Reshaping a minibinder against a Thiocystis cache domain

The target, a cache domain-containing protein from Thiocystis, has this sequence: MKTNRLRHTLAFFLSAGLALSFSALAEDGPDAAKALVAKVAAFYQANGKAATIETLNQADGPFAQGSLYAFAYDLTGTMVAHPKNPKLVGKNLIDVPDAEGKLFRKDIIETAQTKGEGWVDYLYKDPTTSQLEPKTTYLKRLDDIVVCAGTYRK

The starting design is an 87-residue minibinder: MSFEERLLEFLEERLEEEEDPEKRKYRREVLEKAREIYSTYEGKEAKVEVGAMLQELFDEKADNDKAAEVIFDAQKYLMKLLKEEEQ

In silico complex, binder last:
């Protein structure tokens, strides 16, 4: 009988699964949005800009779980990543308003450039209810991109 | 003129002036959706519903430059009207 110790490898693999459940900040709300952006920032520091943008654009990737997802702009207001609407990627959206005429992307970019991070509130259609609802979005500047995640106030 | 009358007149004028057949199609769609909203809603609720309709159309058609231009044109005029009311 040949001894195969792959079972110890499998046990070690199960121990690594704890890190995945720690990263499962599945709750919605402002704390969850901020935590998701922090997760993206950590990934950015480890893997760089190109890998981060590629991962942000994955519809079912690690930064897009259910109604909570991260998205990103460059510093001009051009969308560089959106896991839920790839049609927006590559469009400069700085002057495109919300339903009440608010230029919220201008606020996002200005906050990123002046403070590095912050919150912006605007109206957006909630994809789960198909209704126009208040959205609060946390943004953080990572060098020359701005990473965002938003939550609906219900 | 009322907010509604000014908005619909703008959309009608833009459709009437439009020479590009593809843009005319999108201008007609925006006008028809705005009229439908005002057949159902009024006052502040109608204004928000028009804004929401334009936002949704922009998101759906953002990869079409002609559609995006038409929708953005309507969004800019809506913003102008809303700003005038704040004064």
């Amino acid at each position: 009988m040949k001894t195969n110790r792959l079972r110890h490898t499998l046990a070690f693999f199960l121990s690594a699964g704890l890190a995945l459940s720690f990263s499962a900040l599945a709750e919605d709300g402002p704390d969850a949005a901020k935590a998701l952006v922090a997760k993206v920032a950590a990934f950015y520091q480890a893997n760089g800009k190109a890998a981060t943008i590629e991962t942000l654009n994955q519809a079912d990737g690690p930064f897009a779980q259910g109604s909570l997802y991260a998205f990103a702009y460059d510093l001009t207001g051009t969308m560089v990543a959106h896991p839920k609407n790839p049609k927006l990627v590559g469009k400069n959206l700085i002057d495109v308003p919300d339903a009440e005429g608010k230029l919220f992307r201008k606020d996002i970019i200005e906050t990123a450039q002046t403070k590095g991070e912050g919150w912006v509130d605007y109206l957006y259609k909630d994809p789960t209810t198909s209704q126009l609802e208040p959205k609060t979005t946390y943004l953080k500047r990572l060098d020359d991109i701005v990473v965002c995640a938003g939550t609906y106030r219900k | 003129m009322s907010f509604e009358e000014r908005l619909l007149e703008f959309l009608e004028e833009r459709l009437e002036e439009e020479e590009d057949p593809e843009k005319r199609k999108y201008r007609r769609e925006v006008l028809e959706k705005a009229r439908e909203i005002y057949s159902t809603y009024e006052g502040k609720e109608a204004k928000v519903e028009v804004g929401a309709m334009l936002q949704e159309l922009f998101d759906e058609k953002a990869d079409n430059d002609k559609a995006a231009e038409v929708i953005f044109d309507a969004q800019k005029y809506l913003m102008k009207l809303l700003k005038e009311e704040e004064q």

The site runs through target loops from Asn85 to Leu103, takes in helical Lys87 and Leu88, and reaches strand residues Leu123, Tyr124, Lys125 and Leu132. The binder meets it with its third and fourth helices and the loop between them. All structures here are models, and computation alone decides whether a replacement in the binder strengthens, weakens or maintains binding.

The first variant changes Glu60 to Gln and Leu82 to Lys, and predicted affinity falls. Gln60 keeps the backbone hydrogen bond to target Lys87, while Lys82 turns a glancing contact with target Glu100 into a hydrogen bond to its backbone. Losing an acid near a lysine may matter, but the contacts do not explain the drop.

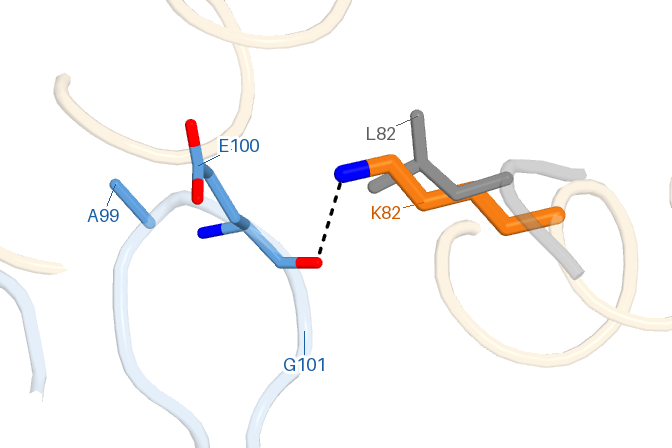
Leu82 to Lys near target Ala99, Glu100 and Gly101, with the old side chain gray, the new one orange and target residues blue. Each close-up shows one of several predicted models, with close polar atoms joined by dashes; some don't hold up in repeat predictions, and the text doesn't count them.

With Glu16 to Ser and Lys76 to Gln, predicted binding is stronger. Position 16 stays clear of the target. Lys76 had no lasting contact either, but Gln76 hydrogen bonds to the backbone of target Asp95, the likeliest source of the gain. Both replacements carry forward into the best design so far.

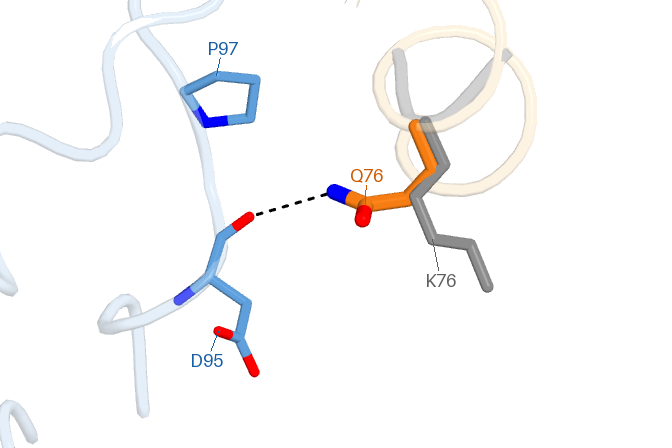
Lys76 to Gln beside target Asp95 and Pro97.

Combining Val48 to Ile, Glu56 to Arg and Gln76 to Glu makes predicted affinity fall sharply, and the binder cannot be placed reliably. Glu56 had formed a salt bridge with target Lys125, which arginine would repel, and Glu76 would bring an acid near target Asp95. Either could hurt, as could the added bulk at 48.

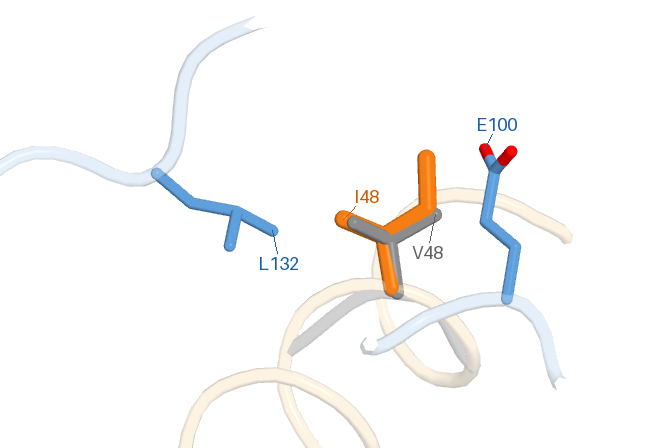
Val48 to Ile, overlaid on the earlier pose, with target Glu100 and Leu132.

A variant with Gly51 to Asp and Met79 to Lys is predicted to bind far worse, with no dependable model of the complex. Gly51 had skimmed target Ala99, and Met79 had rested against target Pro97, Gly101 and Leu103. Both replacements put charge against nonpolar surface, where shedding water is probably costly.

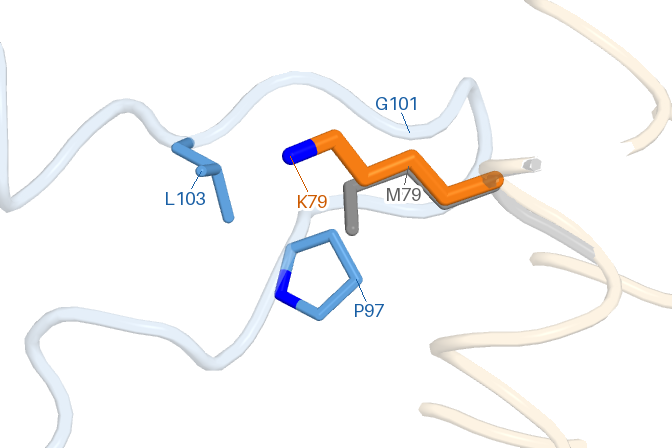
Met79 to Lys, overlaid on the earlier pose, with target Pro97, Gly101 and Leu103.

Next come Gly51 to Leu and Asp59 to Phe, and predicted binding is much weaker. The binder's placement is uncertain. Leucine may crowd target Ala99, and phenylalanine cannot make the side-chain hydrogen bond that Asp59 offered target Tyr124.

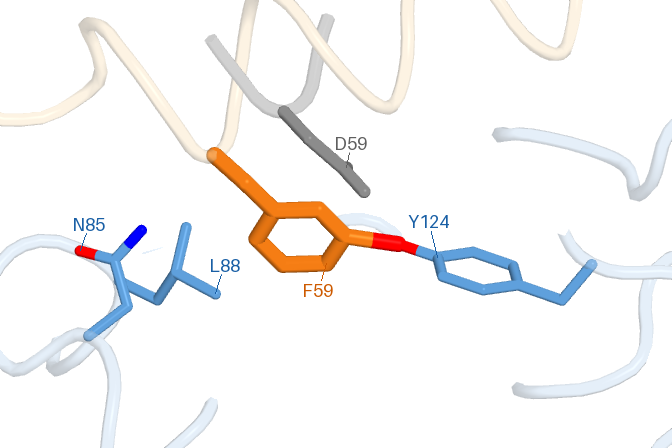
Asp59 to Phe with target Asn85, Leu88 and Tyr124.

Taking Asp59 to Phe together with Ala62 to Glu and Met79 to Leu lowers predicted affinity steeply. Phe59 leans on target Leu88 and Tyr124, giving up the hydrogen bonds to Asn85 and Tyr124. Glu62 preserves the alanine's contacts, but Leu79 reaches only target Gly101. Elsewhere, binder Phe58, Glu60 and Asp65 lose their links to target Leu88, Lys87 and Lys91, respectively, suggesting that the interface has been pushed out of alignment.

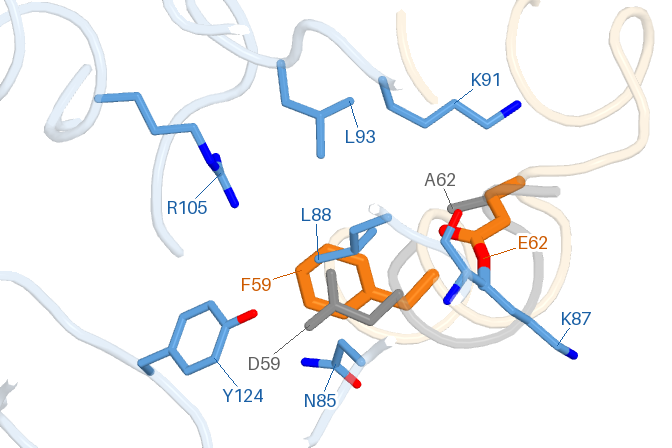
Asp59 to Phe and Ala62 to Glu among target Asn85, Lys87, Leu88, Lys91 and Tyr124.

Predicted binding is weaker with Asp59 to Thr and Phe72 to Tyr. Tyr72 covers target Asp95 and Val96 as before, while Thr59 rests against target Asn85 without the aspartate's hydrogen bonds. Binder Ala62 gains target Leu88, but binder Gln55 lets go of target Asp98 and Ala99. The lost polar contacts may outweigh the gain.

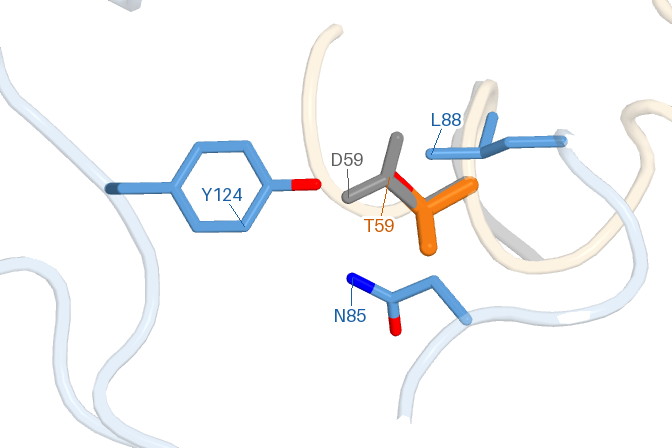
Asp59 to Thr with target Asn85, Leu88 and Tyr124.

The trio of Val48 to Leu, Asp59 to Ile and Gln76 to Trp leaves predicted affinity about level. Ile59 trades hydrogen bonds for packing against target Asn85 and Tyr124, and Trp76 only grazes target Asp95. Leu48 sits more firmly against target Glu100 and Leu132, binder Ala62 reaches target Leu88, and binder Gln55 shifts from target Asp98 and Ala99 toward Tyr124 and Lys125. New contacts seem to offset the lost ones, and the best design so far stays in place.

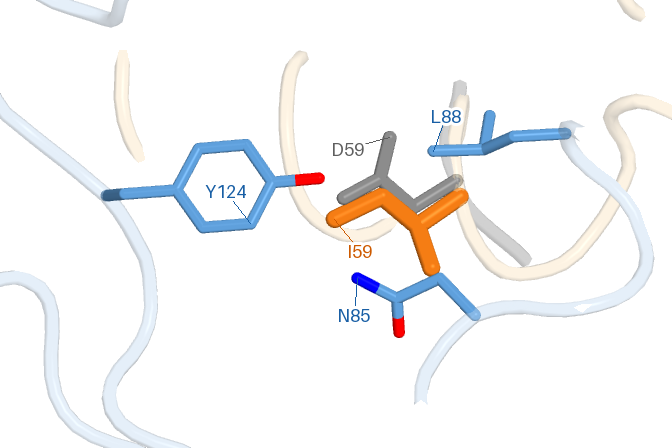
Asp59 to Ile with target Asn85, Leu88 and Tyr124.

Changing Phe58 to Trp, Asp65 to Phe and Gln75 to Tyr brings a large fall in predicted affinity and no trustworthy arrangement of the chains. Phe58 had nestled among target Leu88, Leu93 and Val96, and Gln75 against target Pro97. Larger rings may not fit there, and Phe65 cannot keep the salt bridge to target Lys91.

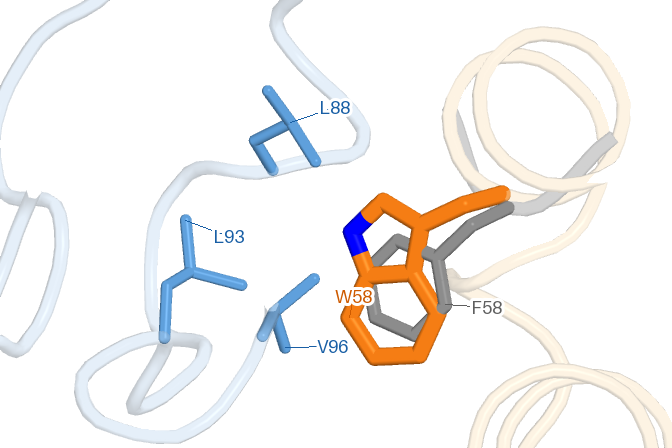
Phe58 to Trp, overlaid on the earlier pose, with target Leu88, Leu93 and Val96.

With Gly51 to Ala, Glu56 to Met and Leu78 to Asn, the design is predicted to bind much worse, and its position is unresolved. Methionine removes the charge that paired with target Lys125. Gly51 and Leu78 had both brushed target Ala99, and even an added methyl at 51 may be too much, though the three effects cannot be separated.

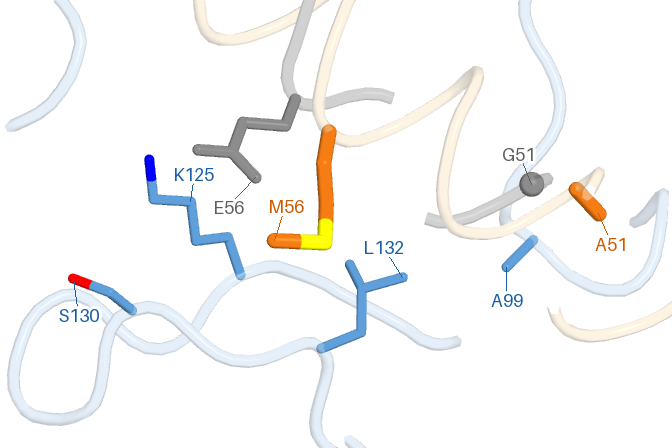
Glu56 to Met and Gly51 to Ala near target Ala99, Lys125 and Leu132.

Ala52 to Leu, Asp63 to Leu and Asp65 to Glu together give far weaker predicted binding, without a credible docked model. Ala52 already touched target Leu132, so leucine may overfill that space. Leu63 removes an acid beside target Lys87, and Glu65 lengthens the one paired with target Lys91.

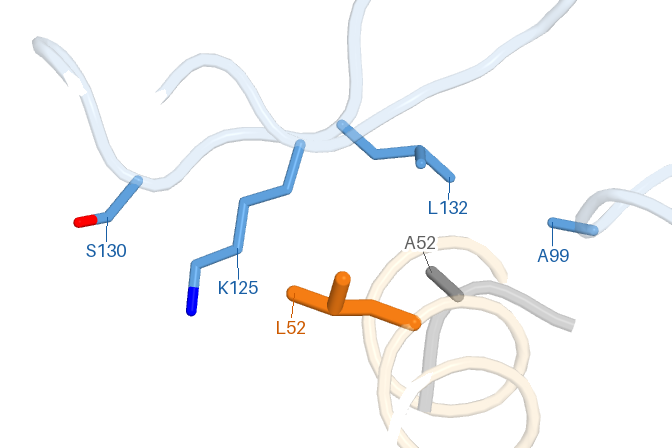
Ala52 to Leu near target Ala99, Lys125, Ser130 and Leu132.

Predicted affinity falls with Lys47 to Arg, Asp65 to Gly and Phe72 to His. Arg47 stays on the fringe of target Ala99. His72 keeps the ring's contacts with target Asp95 and Val96 and adds a hydrogen bond to the Asp95 backbone. Gly65 forfeits the salt bridge to target Lys91, a plausible cause of the decline, and glycine can also loosen a helix.

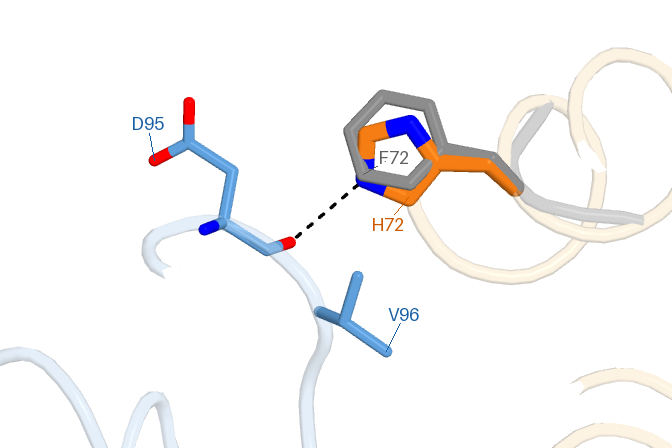
Phe72 to His beside target Asp95 and Val96.

The variant with Glu60 to Asp, Leu78 to His and Glu86 to Ala is predicted to bind better. Asp60 retains the backbone hydrogen bond to target Lys87, His78 touches target Ala99 as lightly as leucine did, and position 86 remains out of contact. These contacts leave the gain unexplained. All three replacements join the best design so far.

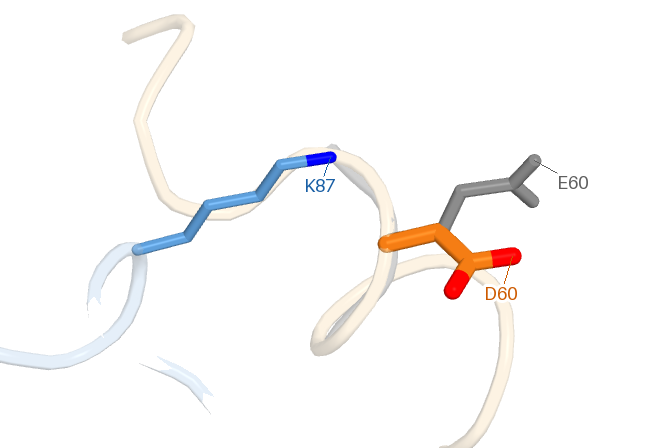
Glu60 to Asp beside target Lys87.

After Gly51 to Pro, Gln55 to Leu and Phe58 to Asn, predicted binding is far weaker. Pro51 presses against target Ala99, but proline tends to disrupt helices. Leu55 still touches target Asp98 yet loses the hydrogen bonds to the backbone of Ala99 and Leu123. Asn58 retains only a faint contact with target Leu93, largely vacating the hydrophobic patch, and binder Met79 slips off target Leu103.

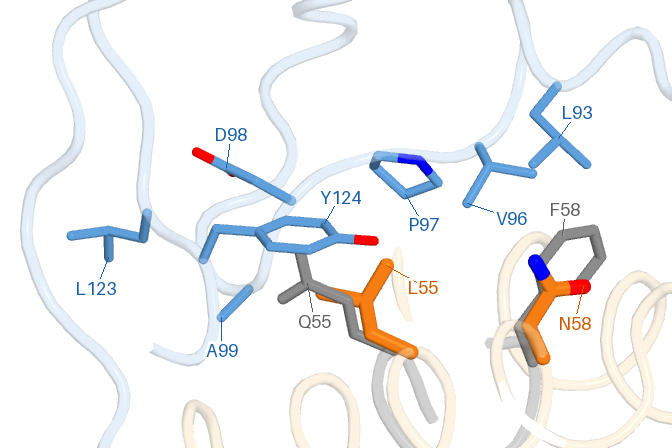
Gln55 to Leu and Phe58 to Asn among target Leu93, Val96, Asp98, Ala99 and Leu123.

Pairing Gln55 to Leu with Gln75 to Asn makes predicted affinity fall a long way. Asn75 maintains the contact with target Pro97, whereas Leu55 merely brushes that proline and loses glutamine's hold on target Asp98, Ala99 and Leu123. This points to position 55, where leucine probably leaves target backbone groups without a partner.

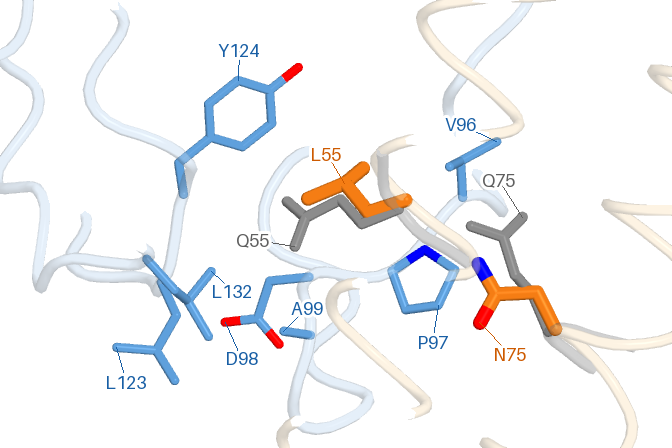
Gln55 to Leu and Gln75 to Asn near target Pro97, Asp98, Ala99 and Leu123.

The best design overall carries Glu16 to Ser, Glu60 to Asp, Lys76 to Gln, Leu78 to His and Glu86 to Ala. It is predicted to bind far better than the start, with a confidently modelled interface.

Its sequence is: MSFEERLLEFLEERLSEEEDPEKRKYRREVLEKAREIYSTYEGKEAKVEVGAMLQELFDDKADNDKAAEVIFDAQQYHMKLLKEEAQ

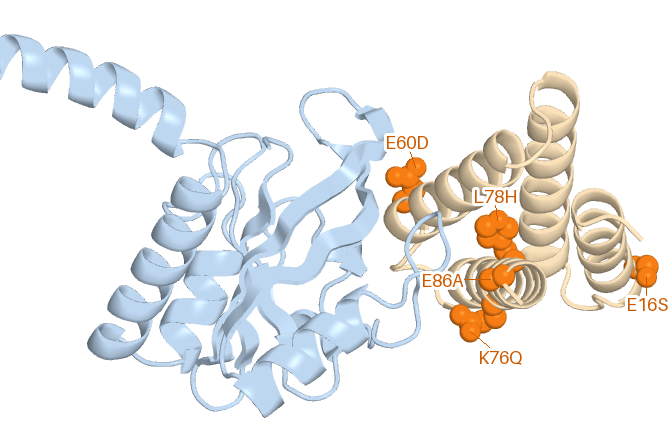
The final complex, with the target pale blue, the binder pale orange and side chains that differ from the start as orange spheres.

The predictions favor a binder that combines fitted nonpolar contacts with hydrogen bonds to the target's backbone, though replacements came in groups and each preference is an inference. Binder Phe58 covers target Leu88, Leu93 and Val96, Phe72 lies over target Asp95 and Val96, and Met79 spans target Pro97, Gly101 and Leu103. Binder Gln55 bonds to the backbone of target Ala99 and Leu123, and Gln76 to that of Asp95.

Short acids at binder positions 60, 63 and 65 suit the edge formed by target Lys87 and Lys91. Binder Asp59 serves target Asn85 and Tyr124, although isoleucine is tolerated there alongside other changes. Binder positions 51 and 52 appear best left as glycine and alanine. The predictions argue against bulk at those positions, phenylalanine at 59, leucine at 55, charge at 79, and giving up Phe58 or the acids at 56 and 65.